# Reading a nanobody interface on a DUF1844 protein

The target was a bacterial DUF1844 domain-containing protein. The site covered a helical face rich in serine and threonine, the loop following it, and the target's N-terminus.

Target sequence: MNNNELFVTLISSLTSQAWIQLGKIKNPINDTIEKNLEAASISIDMLTMIQDKTKNNLEEYESKLLDQSLSDLKMNFVFEKNKKDVVKEEEKPEEKKKDSKKKESKKK

Starting nanobody: QLQLVESGGGLVQAGGSMRLSCAASRNTFALLVGWHRQAPGKQRELVAKIWLGQTAYADSVKGRFTISRDNTKNTVYLQMNSLKVEDTAVYYCAAENVLTGYSYWGQGTQVTVSS

Predicted complex (target, then binder):
Amino acid sequence: MNNNELFVTLISSLTSQAWIQLGKIKNPINDTIEKNLEAASISIDMLTMIQDKTKNNLEEYESKLLDQSLSDLKMNFVFEKNKKDVVKEEEKPEEKKKDSKKKESKKK
Amino acid sequence: QLQLVESGGGLVQAGGSMRLSCAASRNTFALLVGWHRQAPGKQRELVAKIWLGQTAYADSVKGRFTISRDNTKNTVYLQMNSLKVEDTAVYYCAAENVLTGYSYWGQGTQVTVSS
Repeated sequence: MNNNELFVTLISSLTSQAWIQLGKIKNPINDTIEKNLEAASISIDMLTMIQDKTKNNLEEYESKLLDQSLSDLKMNFVFEKNKKDVVKEEEKPEEKKKDSKKKESKKK
Repeated sequence: QLQLVESGGGLVQAGGSMRLSCAASRNTFALLVGWHRQAPGKQRELVAKIWLGQTAYADSVKGRFTISRDNTKNTVYLQMNSLKVEDTAVYYCAAENVLTGYSYWGQGTQVTVSS
């Protein structure tokens, strides 16, 4: 596998992990929704770090893939974080119940 | 276009072992790779899957089968131990892009377990 294919593989892997952590897709191994906004933030930070370190060293399609992935993830991270903040302010049953061990995503 | 080719099937005695290989035309590390099987008259069922170093198995094969990956050869393996007659099936390798849902399938390899 050449370096361009390796790069796309790496970006796709981290992007998939971030989407799972945002709760937007299931973990394909256990078929569960595993929302964790703290973990999602770390995954997005890793992709941002890769973008910074590879600046001016990517082919156009690689740069487009990385930029689009980050744009979509960051927008959805903000949306999920704002949804959590709104639920806290309303204090209505909309979101919250105490179900399990996930601390960050279970804030009610 | 990703191509998948299964190999390693054949005839084996009950209690024996066999290793299947799924050779890919390019690296599949970022894809969800699974082994599926279809016995005569039955629906195709998932046997084992691997994604980003995580694995899962059907209950009927836990403890007997092991899925593994060799990225240097673009190959995913299914090690099958303690084989039973009910493991007789055509085994298929499949790879799925979890972001798009698109799947690639091999043509299958026959495994026959004789008593």

All structures and binding effects here were computed rather than measured, and may be mistaken. Numbering is sequential along each chain, not an antibody scheme, and residues belong to the binder unless marked as the target's.

Initially, CDR1 residues Asn27, Phe29 and Leu32 lay against target Met1, Thr9 and Pro28 respectively. Lys49, Trp51 and Gln54 of CDR2 gathered around the target loop. In CDR3, Val98 met target Pro28, and Leu99 met target Ser16 and Trp19.

## CDR2 and the target loop

Carrying Asn27Asp, Trp51Arg and Gln54Tyr, the nanobody was predicted to bind far more weakly than the start. Trp51 had covered target Ser16, Ile20, Pro28 and Ile29, and the variant had no reliable pose. Arginine plausibly suited that mostly nonpolar patch poorly, though the accompanying swaps may have contributed.

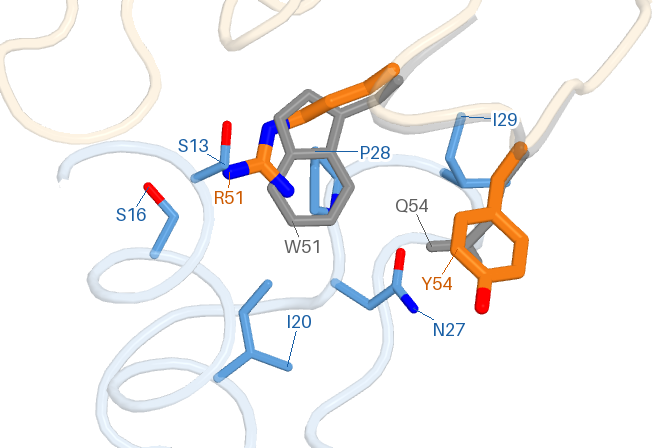
Trp51Arg and Gln54Tyr on the earlier pose near target Ile20, Pro28 and Ile29, with old side chains gray, new ones orange and target residues blue. Dashes in these pictures mark polar contacts in a single prediction; the description keeps to bonds found in a majority of the models.

The combination Ala30Ser, Lys49Tyr and Leu52Asn sharply reduced modelled affinity and left the placement uncertain. Lys49 had hydrogen-bonded to the backbone of target Pro28 and formed a salt bridge with target Asp31, a charge pairing tyrosine could not supply.

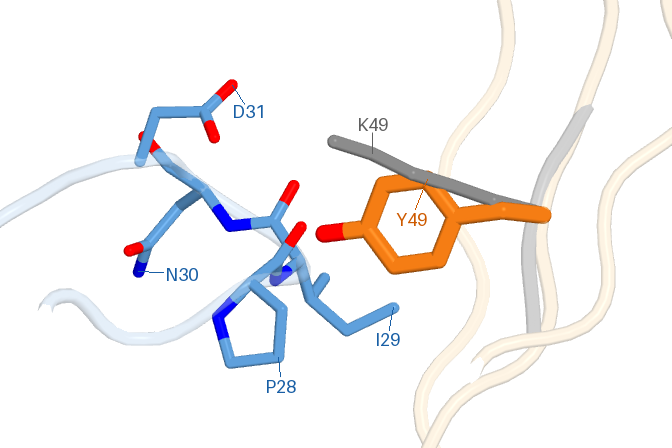
Lys49Tyr on the earlier pose, beside target Pro28, Ile29 and Asp31.

## Along the helix and across to the loop

Predicted affinity after Ala30Pro, Leu52Ile and Ala56Thr fell far below that of the working design, still the starting sequence. All three original residues had only grazed the target, so their contacts did not explain the loss of a dependable pose.

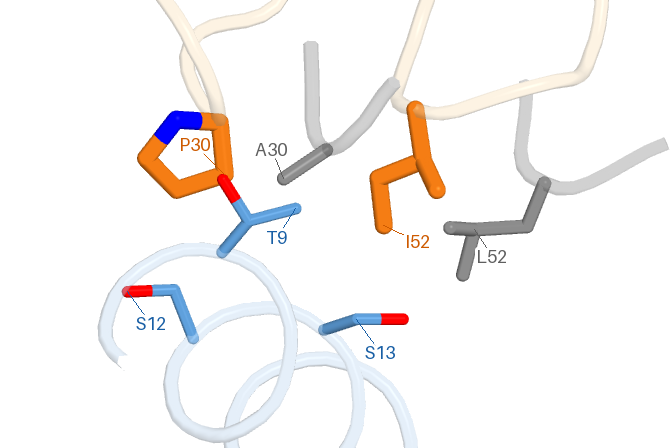
Ala30Pro and Leu52Ile beside target Thr9, Ser12 and Ser13.

Against the same baseline, Ala30Asn, Leu31Tyr and Leu52Phe greatly lowered computed affinity. Leu31 had made no steady contact, and Leu52 had just brushed target Ser13. Two new aromatic rings may have been hard to accommodate, but no trustworthy complex emerged to show it.

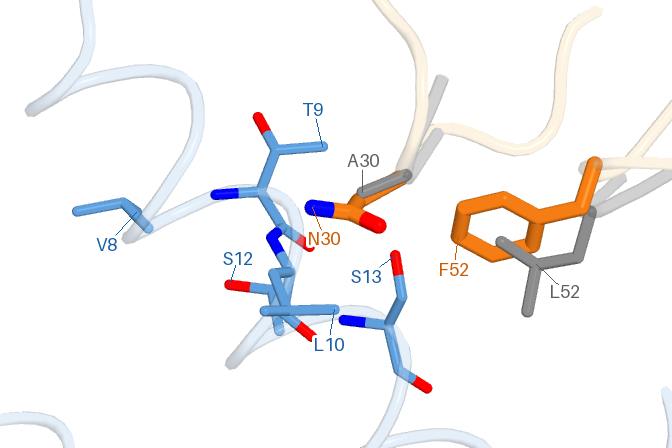
Ala30Asn and Leu52Phe on the earlier pose, near target Thr9, Ser12 and Ser13.

With Ala30Asn, Leu31Tyr and Ser103Asp, the binder was expected to be much weaker. It could not be placed reliably, and since neither Leu31 nor Ser103 had steadily touched the target, the contacts offered little explanation.

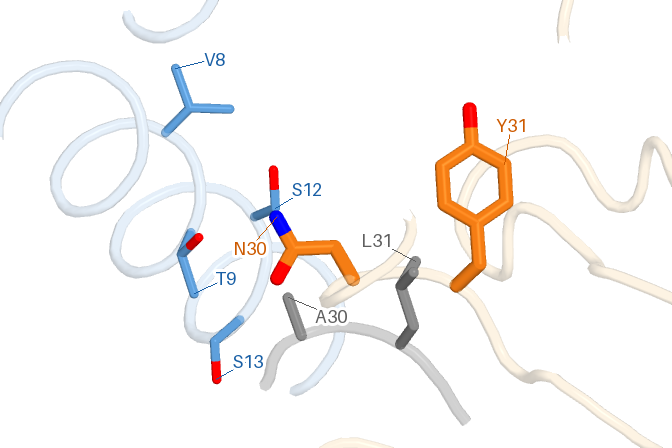
Ala30Asn and Leu31Tyr with target Thr9, Ser12 and Ser13.

The Asn27Asp, Phe29His and Leu52Ala variant was strongly affinity-reducing in the model, with no settled pose. Asn27 and Phe29 had rested on target Met1 and Thr9, and their more polar replacements may have packed less well there.

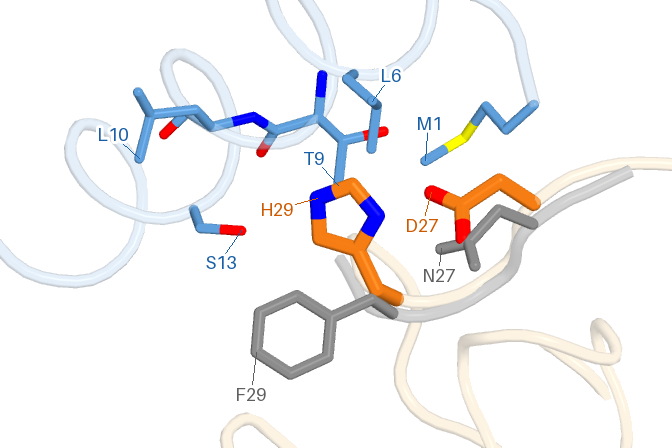
Phe29His and Asn27Asp on the earlier pose, near target Met1 and Thr9.

Computed affinity following Phe29Asp, Lys49Glu and Val98Ala dropped steeply, and the complex was unresolved. Glutamate put a negative charge where lysine had paired with target Asp31, suggesting repulsion. The other swaps also removed nonpolar surface from beside target Thr9 and Pro28.

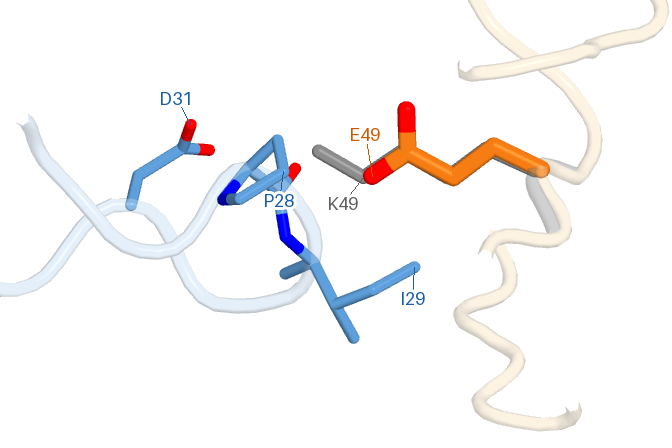
Lys49Glu on the earlier pose, beside target Pro28, Ile29 and Asp31.

Relative to the working design, Asn27Asp, Leu32Phe and Ala56Lys cut predicted affinity severely. Leu32 had sat against target Pro28, with Ala56 skimming target Ile29. Larger residues might have crowded the loop, although no reliable pose was available to check.

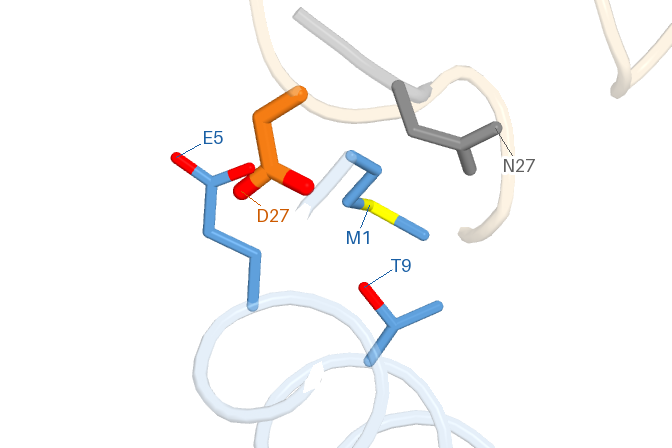
Asn27Asp on the earlier pose, near target Met1, Glu5 and Thr9.

## Around target Ser13

Carrying Thr28Val, Ala30Asn and Leu52Lys, the nanobody was predicted to bind more strongly, and this became the working design. Where alanine had hardly reached the helix, Asn30 hydrogen-bonded to the backbone of target Thr9 and packed against target Ser12 and Ser13. Lys52 replaced a glancing contact with hydrogen bonds to both the backbone and side chain of target Ser13. Val28, like threonine before it, made no steady contact.

Hydrogen-bond donors probably suited this hydroxyl-rich face. No swap was isolated, however, and Asn30 had already appeared in two poor variants, so its company mattered.

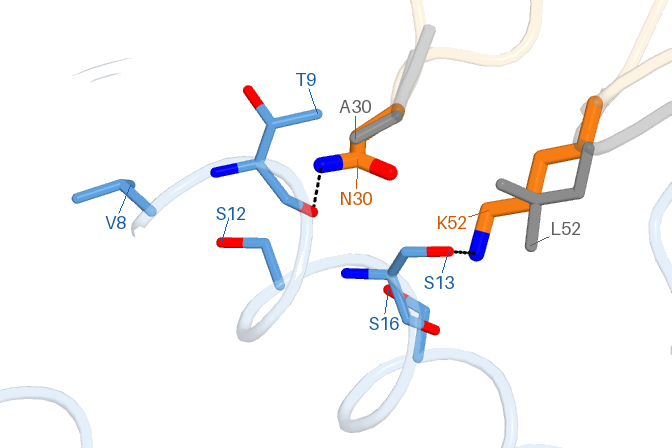
Ala30Asn and Leu52Lys with target Thr9, Ser12 and Ser13.

The Lys52Leu, Glu96Arg and Asn97Asp variant reduced modelled affinity relative to the new working design. Leucine gave up both hydrogen bonds to target Ser13, a likely cause. Arg96 now grazed target Pro28 and Leu99 gained target Thr15, while position 97 remained without a steady contact.

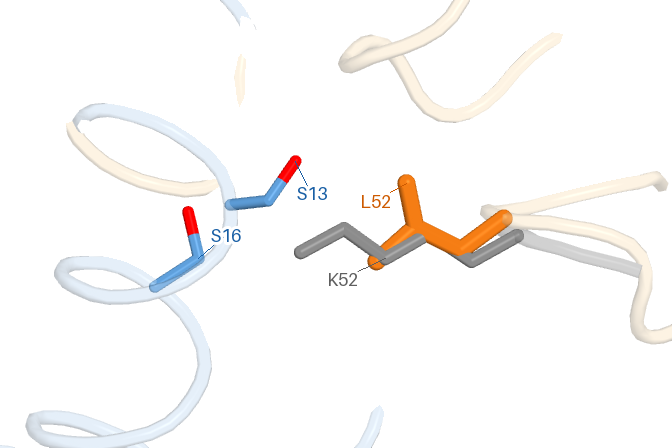
Lys52Leu beside target Ser13 and Ser16.

## The patch between target Ser16 and Pro28

Expected affinity after Leu32Phe, Ile50Val and Val98Tyr decreased greatly, with no convincing pose. Leu32 and Val98 had both touched target Pro28, whereas Ile50 had only skimmed target Ile29. Two aromatic rings around one proline may have been too bulky.

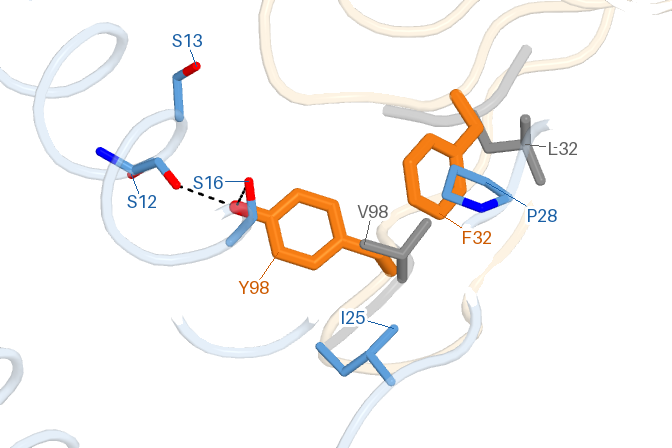
Val98Tyr and Leu32Phe near target Ser16, Ile25 and Pro28.

With the working design as baseline, Asn27Ile, Trp51Asn and Leu99Gln lowered predicted affinity drastically and left the pose undetermined. Trp51 had covered target Ser16, Pro28 and Ile29, and Leu99 had met target Ser16 and Trp19. Polar amides presumably could not replace that hydrophobic packing.

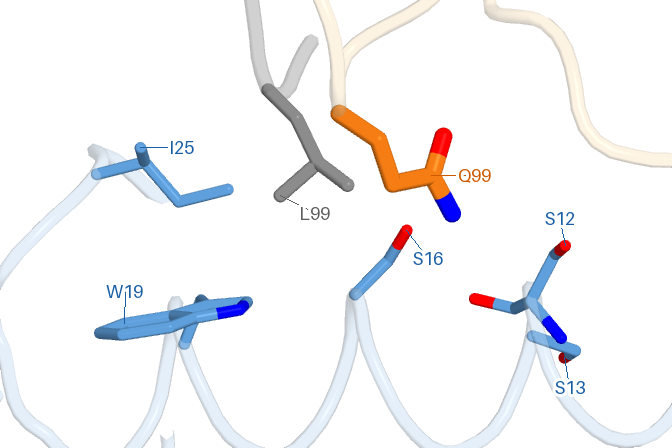
Leu99Gln on the earlier pose, near target Ser16 and Trp19.

Bearing Asn30Tyr, Lys49Val and Leu99Ser, the binder was modelled as far weaker and had no dependable placement. The swaps removed the amide bonded to target Thr9, the charge paired with target Asp31 and the leucine against target Trp19. Any of these could have mattered.

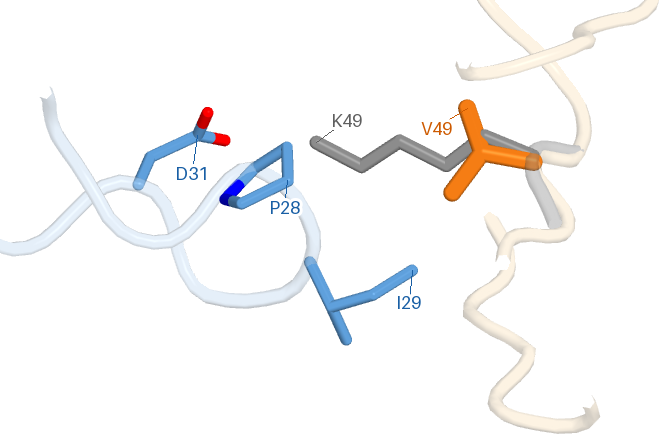
Lys49Val on the earlier pose, beside target Pro28, Ile29 and Asp31.

The Leu32Tyr, Thr55Ser and Leu99Lys variant brought a large computed loss of affinity and no clear pose. Thr55 had scarcely reached target Ile29, so the likelier trouble was replacing the leucines on target Pro28 and Trp19 with a bulky ring and a charge.

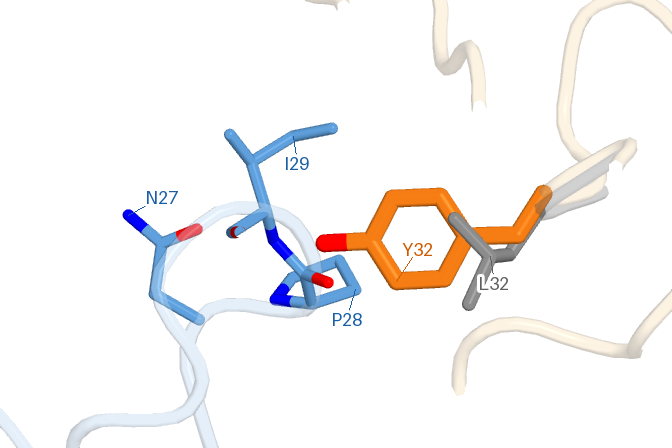
Leu32Tyr on the earlier pose, beside target Asn27, Pro28 and Ile29.

## CDR1 and the rim of the site

Predicted affinity following Asn30Asp, Leu32Phe and Thr55Asn fell sharply. Asp30 still lay against target Thr9, Ser12 and Ser13 but lost the backbone hydrogen bond, consistent with aspartate lacking asparagine's donor group. Phe32 kept target Pro28, Asn55 still brushed target Ile29, and Phe29 gained target Ser13. The missing bond was a plausible cause, but Phe32 had also featured in other poor variants.

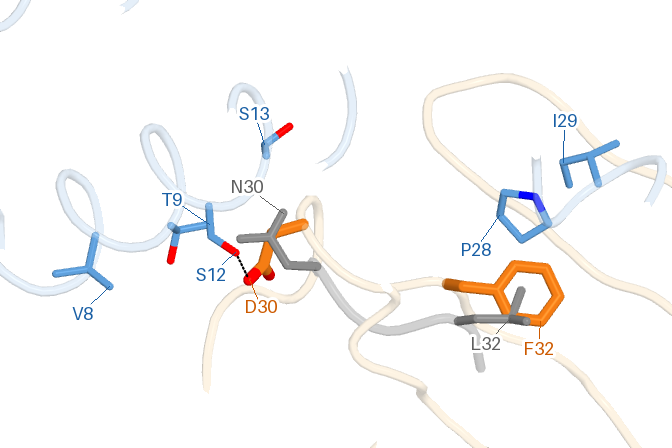
Asn30Asp and Leu32Phe with target Thr9, Ser12, Ser13 and Pro28.

Against the working design, Gln54Tyr, Thr55Lys and Val98Ile kept modelled affinity at about baseline and were not retained. Tyr54 preserved the packing on target Ile29, Lys55 remained marginal, and Ile98 reached target Ile25 as well as Pro28. These positions seemed to tolerate the swaps, unless opposing effects cancelled.

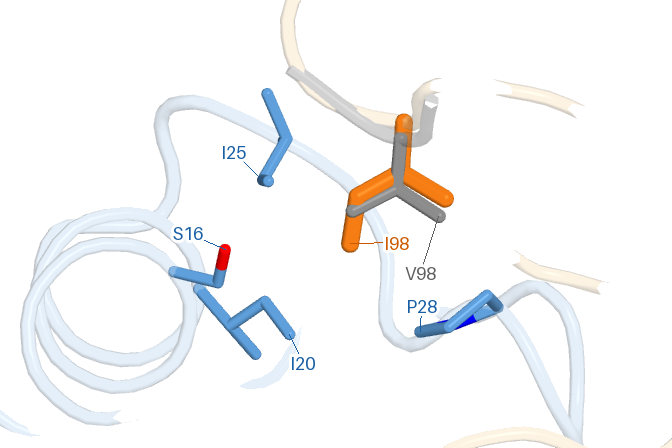
Val98Ile near target Ile20, Ile25 and Pro28.

Carrying Asn30Phe, Leu32Asn and Leu99Ile, the nanobody was expected to bind far less well, and no reliable complex formed. A nonpolar ring replaced the hydrogen bonder at target Thr9, and an amide replaced the leucine on target Pro28, probably mismatching both surfaces.

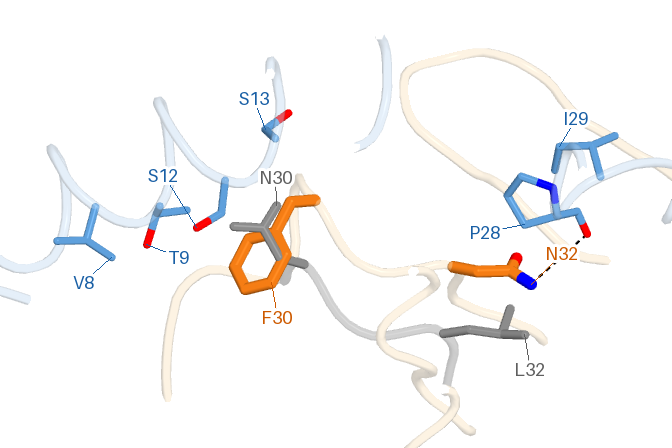
Asn30Phe and Leu32Asn with target Thr9, Ser13 and Pro28.

The Phe29Val, Leu31Asp and Glu96Arg variant enhanced predicted affinity and became the working design. Val29 kept phenylalanine's contact with target Thr9, Asp31 stayed off the target as leucine had, and Arg96 newly grazed target Pro28. Leu99 gained target Thr15, while Val98 lost target Pro28. These small shifts did not clearly explain the gain, especially as Arg96 and the target Thr15 contact had also appeared in a variant predicted to be weaker.

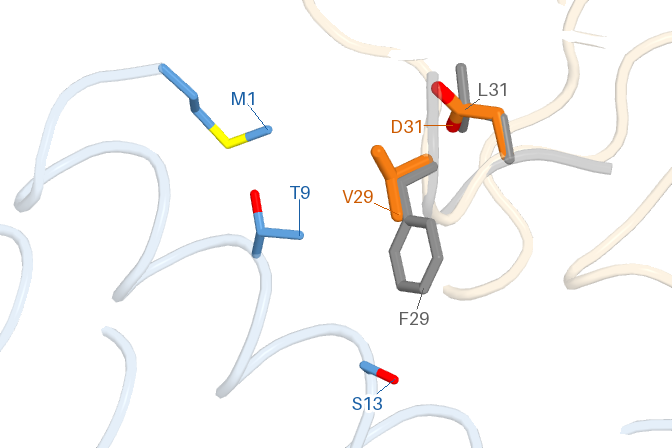
Phe29Val and Leu31Asp with target Met1, Thr9 and Ser13.

## The whole interface

The best design combined Thr28Val, Phe29Val, Ala30Asn, Leu31Asp, Leu52Lys and Glu96Arg. It had a confidently modelled interface and was predicted to bind far better than the start.

Final sequence: QLQLVESGGGLVQAGGSMRLSCAASRNVVNDLVGWHRQAPGKQRELVAKIWKGQTAYADSVKGRFTISRDNTKNTVYLQMNSLKVEDTAVYYCAARNVLTGYSYWGQGTQVTVSS

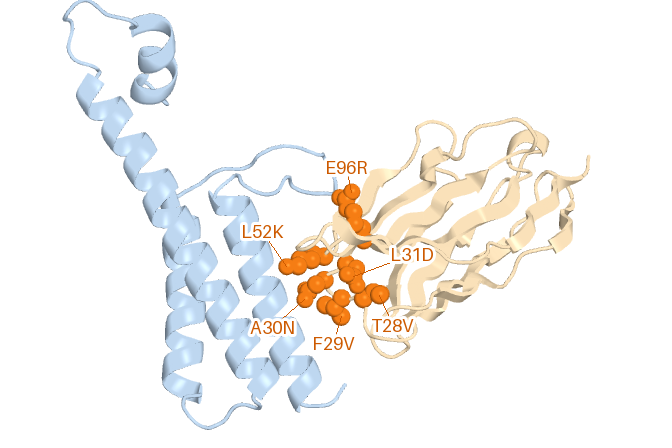
The final complex, with the target pale blue, the binder pale orange and side chains differing from the start as orange spheres.

Along the target helix, the predictions favored hydrogen-bond donors: Asn30 for the backbone of target Thr9 and Lys52 for target Ser13. At the loop, they favored a positive Lys49, which paired with target Asp31 and bonded to the backbone of target Pro28 and Ile29. They also favored keeping hydrophobic packing, with Trp51 over target Ile20, Pro28 and Ile29, Leu32 on target Pro28, and Leu99 along target Ser12, Thr15 and Ser16. At the edges, Asn27 stayed on target Met1, valine sufficed at 29, and either glutamine or tyrosine served at 54.

Because swaps always came in groups, the warnings are inferences. The predictions disfavored variants that removed the positive charge at 49, made 51 or 99 polar, placed an aromatic or polar residue at 32, or put an acid or a ring at 30.